# Shaping a Nanobody Interface with a LytTR Family Regulator

The target is a LytTR family transcriptional regulator from Spirosoma, and the sequence used here may represent a single domain of it.

Target sequence: MFPVSTQEAAYFTIEDGLSCMITFDGRKLPLSQTLDVIEEQLDPHQFYRANRQYLIAFGAVKEVEPYYTRKLAVKLKSVKSETVFVSREKSTSFLHWLENR

Starting nanobody (VHH) sequence: DVQLQESGGGLVQAGGSLRLSCAASGSIFGFITMGWWRQAPGKEREFVARILMGYSTELADSVKGRFTISIDSAENTLALQMNRLKPEDTAVYYCFAIYRRKYWGQGTQVTVSS

This is the structural model for those sequences.
Amino acid sequence: MFPVSTQEAAYFTIEDGLSCMITFDGRKLPLSQTLDVIEEQLDPHQFYRANRQYLIAFGAVKEVEPYYTRKLAVKLKSVKSETVFVSREKSTSFLHWLENR
Amino acid sequence: DVQLQESGGGLVQAGGSLRLSCAASGSIFGFITMGWWRQAPGKEREFVARILMGYSTELADSVKGRFTISIDSAENTLALQMNRLKPEDTAVYYCFAIYRRKYWGQGTQVTVSS
């Protein structure tokens, strides 16, 4: 299904309208499936749909900060040091997901 | 770095009460999450109670109506009031926080005798 093991995936994102797997070692692997379809195939304990553009691995979360009222800014362990935003509506769910280990 | 120090554990008879406190080292303003988890011998750690983003409280079903969680912002401490304690509440109780990163305390033993 995936070009490499999902254990190697730091996150999935959309670039130029295409889904991509970004590995912890920095490879960008294009995928033909949408993030919605990819999400359905992943272990929800290990991956979280942060927003429309990002599906992130637990191991990729570096830091979490408050952002405006009840939103969160999630800094990732990646070469690009991506910041991924979690909406007010999803912040509680995200924190449950992050905590529940 | 934040350090969390629990206090208030001990031995209590069933039906009794204990109040746990968790002190944070340094000033922590803007906690994202503070709460309590517990682990009984031979069991997985389980959620007890949390306060999210300073306002939303949640309790595990097994402790609803018996435990209350609160923050004293002036003292920068988290408290867990435990009433009508049962032998199954016996566990090590860990303070937990998210302030940029996840932090755990060292734990405090609560033992409820029948």

The site on the target combines a helical face, including Thr92, Leu95, His96, Leu98 and Glu99, with strand residues Lys62 to Pro66 and Leu72. Loops contribute Arg70, Asn100 and Arg101. Numbering runs sequentially along each chain and follows no antibody scheme.

All structures and outcomes here are computed predictions, untested by experiment. Each variant carries one or more swaps in the binder and is compared with the incumbent, the best design so far, from which it is made.

## The helical face and the neighbouring strands

The first variant changes arginine 50 to tyrosine in CDR2 and phenylalanine 96 to leucine in CDR3, and is predicted to be strongly deleterious. In the starting binder, Arg50 hydrogen-bonds to target His96 and forms a salt bridge with target Glu99, against which binder Phe96 also rests. The variant cannot be placed reliably on the target. Losing the charge pair is a plausible cause, but the effects of the two swaps cannot be separated.

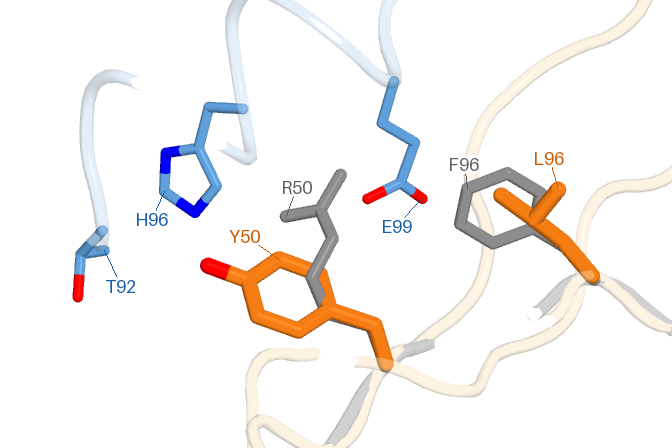
Arginine 50 to tyrosine and phenylalanine 96 to leucine are overlaid on the earlier pose, with old side chains gray, new ones orange, and target Thr92, His96 and Glu99 blue. These views use one predicted model apiece and draw its polar contacts as dashes; the discussion ignores those that don't recur across predictions.

Changing glutamate 58 to tyrosine in CDR2 together with lysine 102 to tyrosine in CDR3 is expected to hurt badly. Binder Glu58 hydrogen-bonds to target His96, and binder Lys102 to the backbone of target Leu98. Bulky rings may be unable to reproduce these bonds, though no dependable model of the complex emerges to show it.

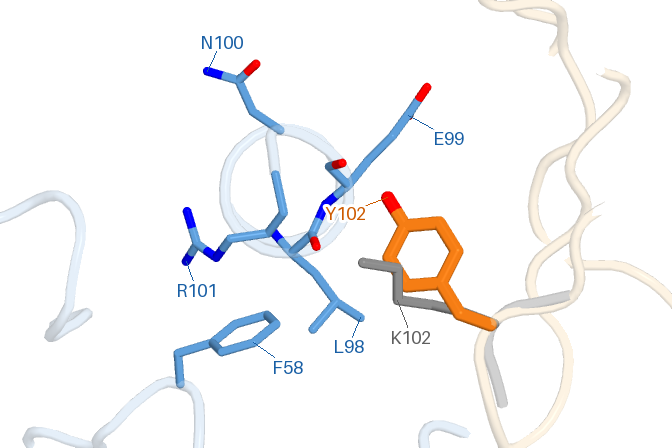
Lysine 102 to tyrosine is overlaid on the earlier pose near target Leu98, Glu99, Asn100 and Arg101.

In CDR1, the swap of isoleucine 32 to leucine is predicted to be beneficial. The isoleucine lies against target Val64, Glu65, Pro66, Leu72 and Leu95. Leucine keeps the nonpolar partners and gives up Glu65, while binder Ile98 gains a contact with target Leu98. Moving the side chain's branch one carbon outward probably suits the shape of this hydrophobic patch. The Leu32 variant becomes the incumbent.

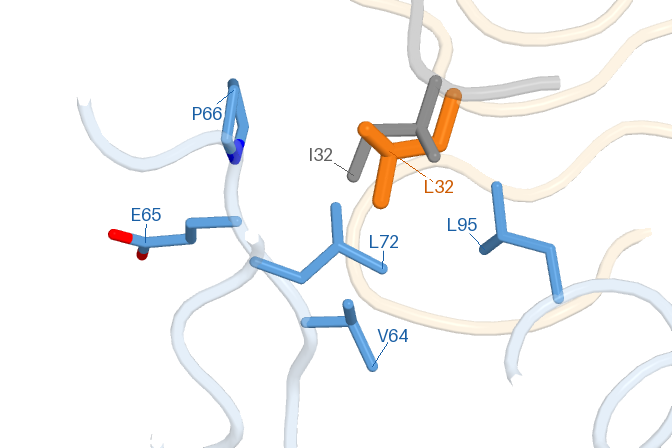
Isoleucine 32 to leucine is shown among target Val64, Glu65, Pro66, Leu72 and Leu95.

A variant combining arginine 50 to histidine with arginine 100 to tyrosine is predicted to be damaging. In the incumbent, Arg50 pairs with target Glu99. Arg100, in CDR3, forms salt bridges with target Glu63 and Glu65, and its backbone hydrogen-bonds to that of target Val64. Neither replacement offers a dependable positive charge, which may explain why the variant's position is uncertain.

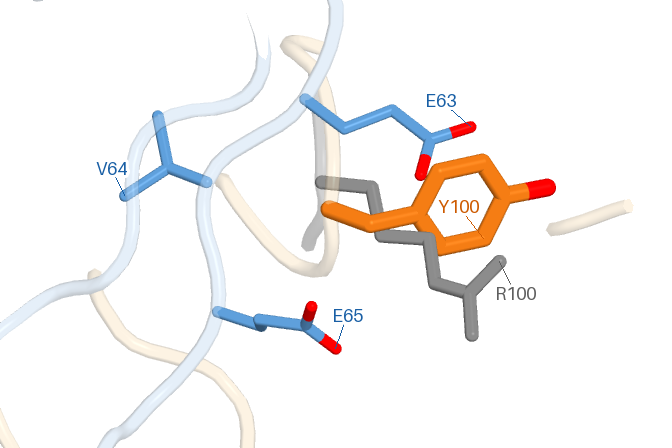
Arginine 100 to tyrosine appears beside target Glu63, Val64 and Glu65.

Swapping leucine 32 to phenylalanine along with phenylalanine 96 to leucine is expected to hurt severely. Binder Leu32 occupies the hydrophobic patch and binder Phe96 leans on target Glu99; with both replaced, no convincing arrangement is found. The new ring may crowd the patch, but Leu96 was also part of an earlier unfavorable pair and could be responsible.

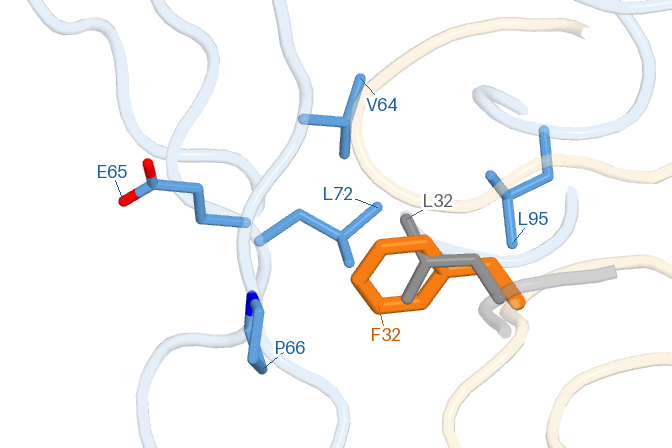
Leucine 32 to phenylalanine is drawn with target Val64, Pro66, Leu72 and Leu95.

The pairing of leucine 32 to lysine with tyrosine 55 to aspartate is predicted to be highly deleterious. Tyr55, in CDR2, normally hydrogen-bonds to target Arg70, while Leu32 sits among nonpolar side chains. Burying a lysine's charge there would probably be costly, although without a reliable structure or separate swaps this remains an inference.

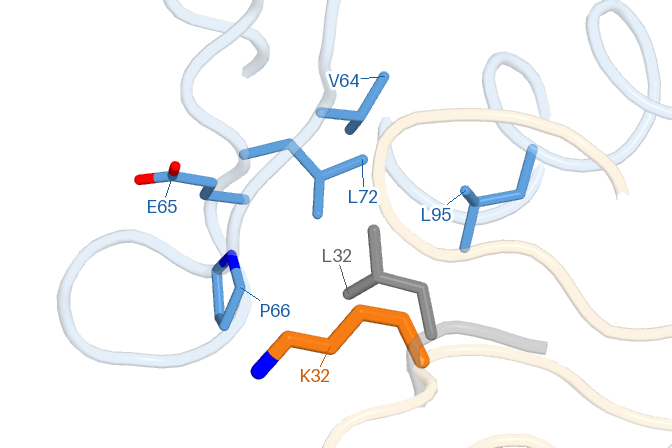
Leucine 32 to lysine is superimposed on the earlier pose, with target Val64, Pro66, Leu72 and Leu95.

## Around the target's histidine and glutamates

On its own, glutamate 58 to asparagine is predicted to be deleterious. The incumbent's glutamate hydrogen-bonds to target His96, whereas the variant has no well-defined placement. Asparagine is both shorter and uncharged, so reach or charge could be at issue.

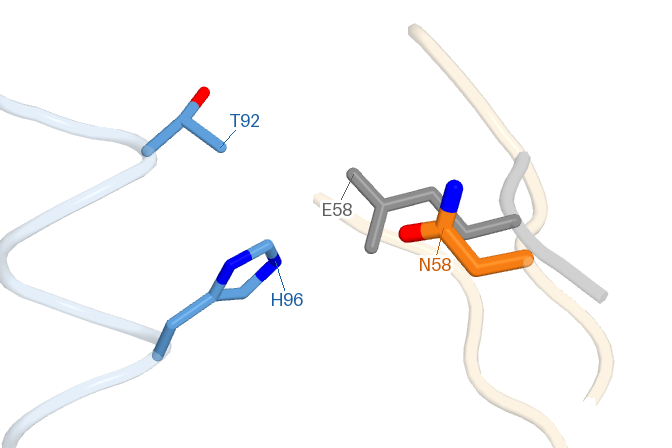
Glutamate 58 to asparagine is shown near target Thr92 and His96.

The single swap of arginine 50 to threonine is expected to hurt greatly. A small neutral side chain cannot reproduce arginine's reach across target His96 or its salt bridge with target Glu99, and the modelled complex becomes unreliable. With no accompanying swap, this result points directly to the importance of binder Arg50.

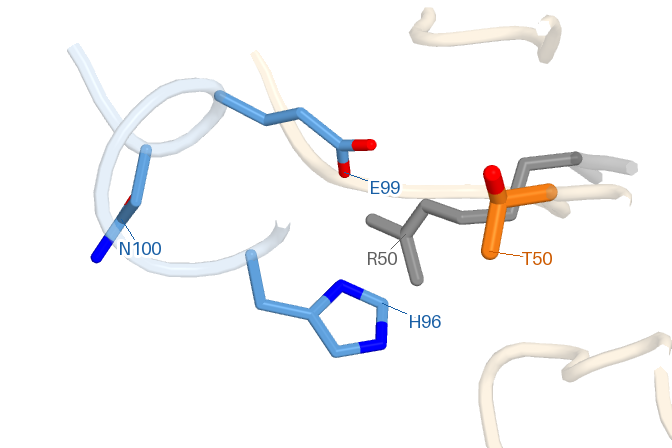
Arginine 50 to threonine appears with target His96, Glu99 and Asn100.

Changing glutamate 58 to aspartate is predicted to be damaging. Aspartate keeps the negative charge but is one methylene shorter, and it only grazes target His96, to which glutamate makes a hydrogen bond. Charge alone therefore seems insufficient: the carboxylate must also reach its partner.

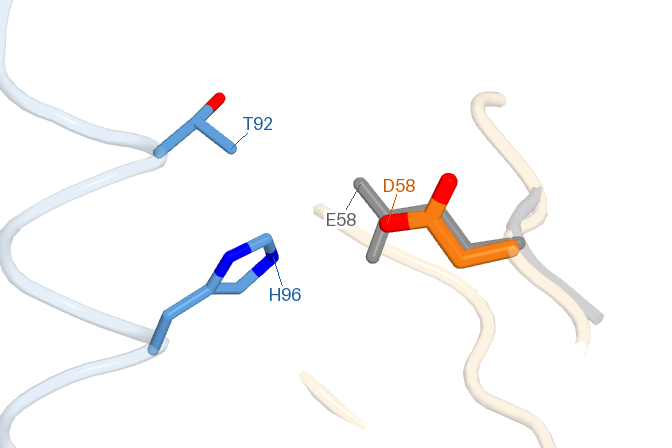
Glutamate 58 to aspartate is drawn beside target Thr92 and His96.

A swap of arginine 100 to asparagine is expected to hurt. The short, neutral amide cannot form arginine's salt bridges with target Glu63 and Glu65. The backbone bond to target Val64 could in principle survive, but the variant's placement is too doubtful to tell.

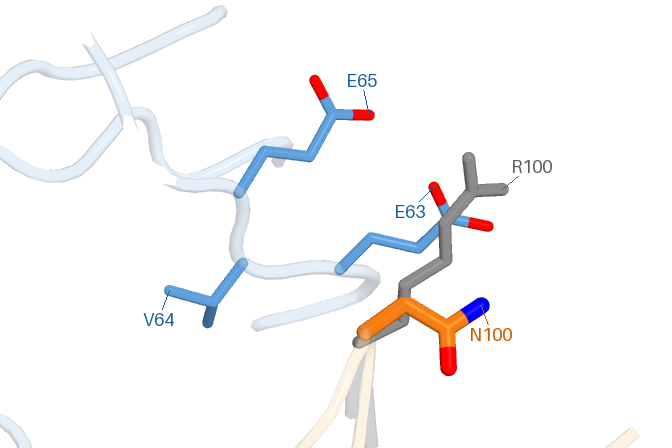
Arginine 100 to asparagine is shown with target Glu63, Val64 and Glu65.

In CDR1, threonine 33 to glutamine is predicted to be severely damaging. The threonine makes only glancing contact with target Leu95 and Glu99, so its contacts do not explain so large an effect. The variant yields no trustworthy complex, perhaps because a longer side chain lacks room or disturbs the loop.

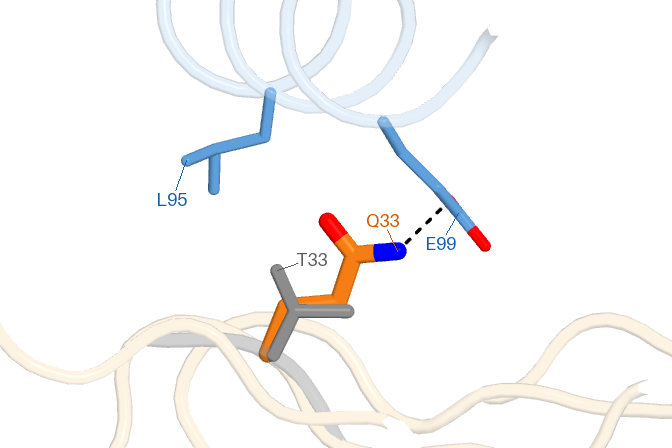
Threonine 33 to glutamine appears next to target Leu95 and Glu99.

The variant with arginine 100 to histidine is predicted to be deleterious. Histidine still lies against target Glu63 and Glu65 and preserves the backbone hydrogen bond to target Val64, but the salt bridges disappear. Since histidine is mostly uncharged at neutral pH, the comparison suggests that this acidic strand favors a positive charge over simple contact.

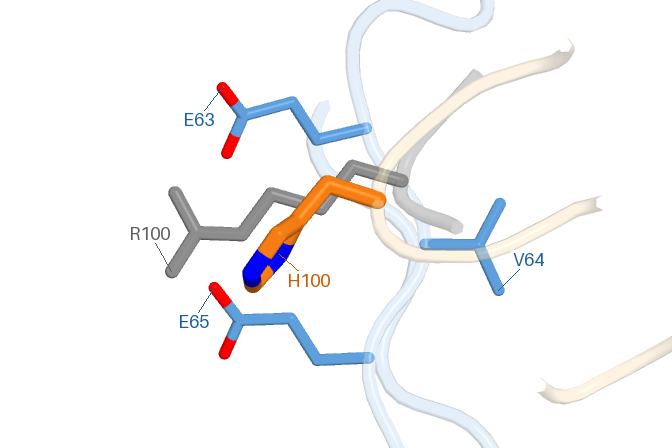
Arginine 100 to histidine is drawn against target Glu63, Val64 and Glu65.

## The target's Arg70 loop and the end of its helix

In CDR2, methionine 53 to phenylalanine is predicted to be advantageous. Both side chains rest against target Arg70 and Leu95, and the variant loses a hydrogen bond from binder Lys102 to the backbone of target Glu99, so the contacts do not account for the gain. A rigid ring may cover this surface better than a flexible chain. Phe53 joins Leu32 in the new incumbent.

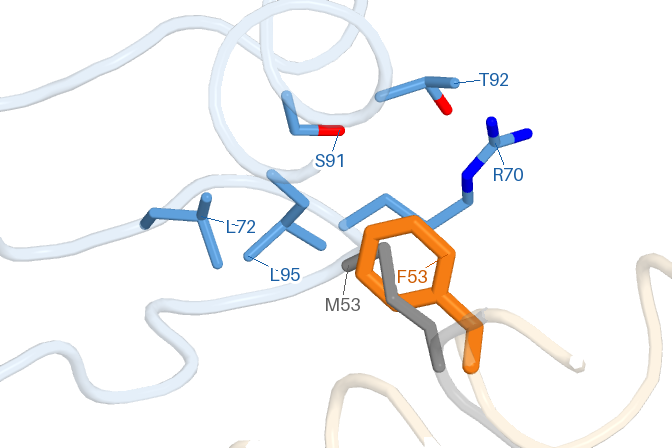
Methionine 53 to phenylalanine is shown among target Arg70, Leu72, Ser91, Thr92 and Leu95.

Together, tyrosine 55 to glutamate and lysine 102 to leucine are expected to help greatly. At binder position 55, a hydrogen bond to target Arg70 becomes a salt bridge. At position 102, lysine's contact and hydrogen bond with target Leu98 give way to leucine lying along target Glu99 and Arg101, whose side chains have nonpolar stems. Binder Leu52 also gains contact with target Thr92, and binder Ile98 with target Leu95. Charge pairing and closer packing may both contribute, but neither swap can be credited alone. Both pass into the incumbent.

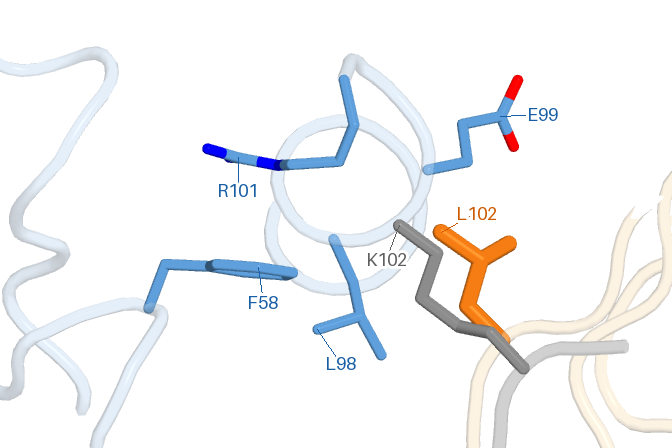
Lysine 102 to leucine appears with target Phe58, Leu98, Glu99 and Arg101.

Made again in this background, glutamate 58 to asparagine is predicted to be damaging. The hydrogen bond to target His96 is lost, and asparagine finds no lasting contact to replace it. This agrees with the aspartate result, since both shorter side chains appear to fall short of the histidine.

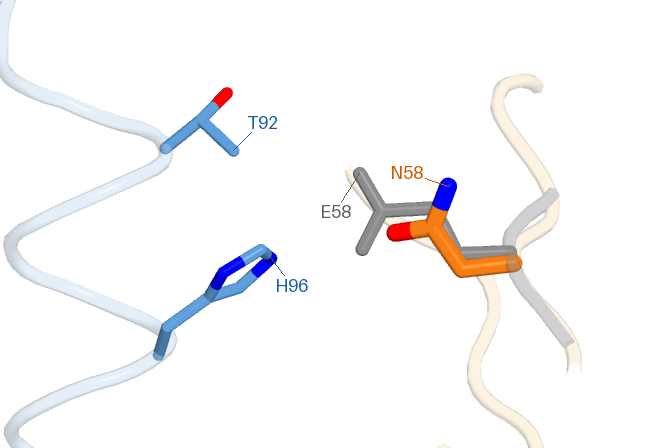
Glutamate 58 to asparagine is drawn with target Thr92 and His96.

Combining serine 56 to isoleucine in CDR2 with tyrosine 99 to leucine in CDR3 is predicted to be neutral. Isoleucine trades serine's hydrogen bond to target Arg70 for packing against the same residue, possibly an even exchange. Binder position 99 has no persistent contact with the target before or after. The incumbent is retained.

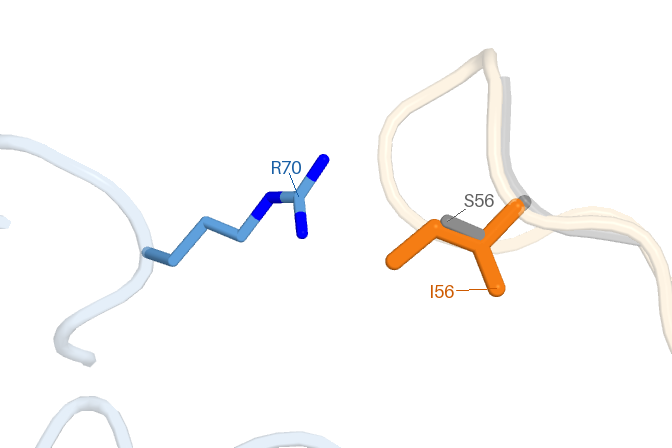
Serine 56 to isoleucine is shown beside target Arg70.

## The helix surface at target Thr92 and Leu95

Shortening leucine 52 to alanine in CDR2 is expected to hurt. Leucine covers target Thr92 and Leu95, whereas alanine maintains no contact with the target. Its methyl group is presumably too small to span the gap.

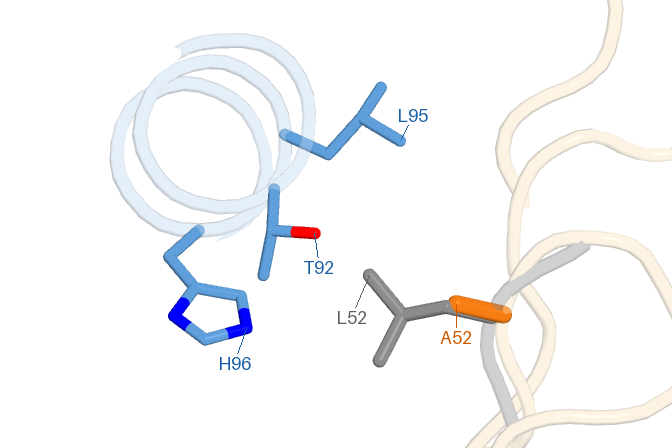
Leucine 52 to alanine appears near target Thr92, Leu95 and His96.

The swap of leucine 52 to isoleucine is predicted to be tolerated, with no clear gain. Isoleucine merely brushes target Thr92, Leu95 and His96, but neighbouring binder Phe53 picks up contacts with target Leu72 and Ser91. These may offset the looser fit, and the incumbent stands.

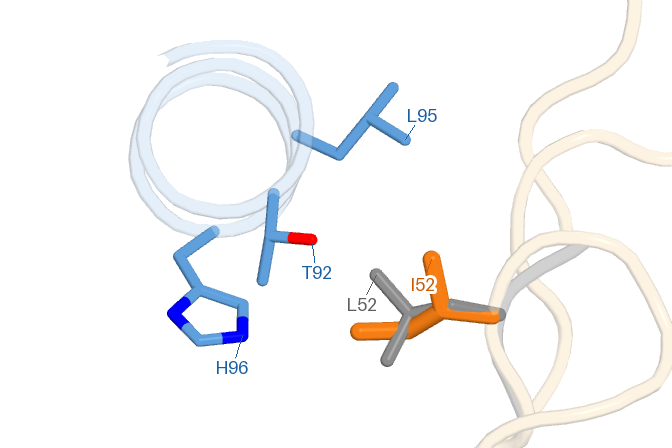
Leucine 52 to isoleucine is drawn with target Thr92, Leu95 and His96.

For leucine 52 to valine, the effect is predicted to be neutral. Valine also makes only light contact with target Thr92, Leu95 and His96, and binder Phe53 again reaches target Leu72 and Ser91. A branched side chain seems to allow a compensation that is not seen with alanine. The incumbent keeps Leu52.

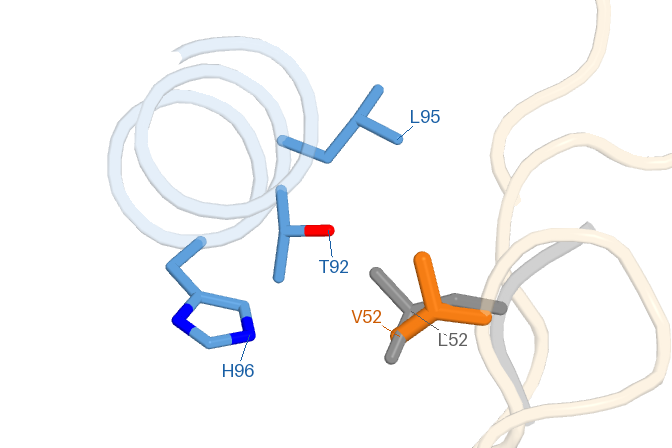
Leucine 52 to valine is shown beside target Thr92, Leu95 and His96.

## The interface as a whole

The best design overall carries isoleucine 32 to leucine, methionine 53 to phenylalanine, tyrosine 55 to glutamate and lysine 102 to leucine. Its interface is modelled with confidence and is predicted to be far better than that of the starting nanobody.

Final sequence: DVQLQESGGGLVQAGGSLRLSCAASGSIFGFLTMGWWRQAPGKEREFVARILFGESTELADSVKGRFTISIDSAENTLALQMNRLKPEDTAVYYCFAIYRRLYWGQGTQVTVSS

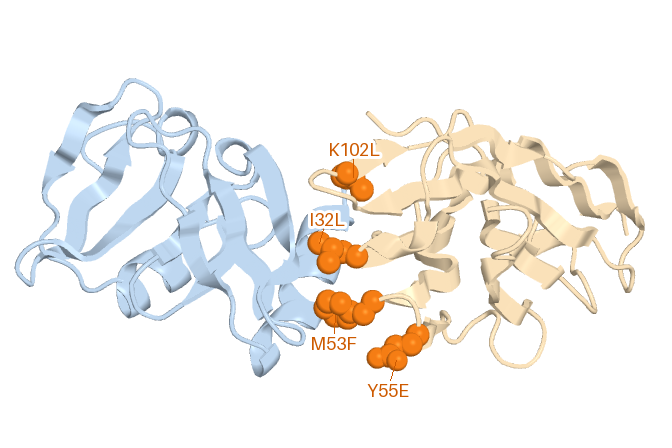
The final complex shows the target in pale blue and the binder in pale orange, with side chains that differ from the start as orange spheres.

The predictions favor a binder that covers the surface around target Leu95 with well-fitted hydrophobic side chains. Leucine is preferred to isoleucine at binder position 32, and phenylalanine to methionine at 53. Position 52 accepts leucine, isoleucine or valine.

Around this center, they favor polar side chains with matching charge and enough reach: binder Arg50 for target Glu99, binder Arg100 for target Glu63 and Glu65, and binder Glu58 for target His96. Binder Glu55 and Leu102 are favored as a pair, one facing target Arg70 and the other the target's C-terminal end. The final model also has binder Trp37 and Phe96 against target Glu99, and binder Arg101 paired with target Glu63, although no variant tests these individually.

The changes to avoid, according to the predictions, are removing the arginine at binder position 50 or 100, shortening Glu58, trimming Leu52 to alanine and enlarging Thr33 to glutamine. Lysine or phenylalanine at binder position 32 and leucine at 96 also warrant caution, though the evidence against them comes only from combined swaps.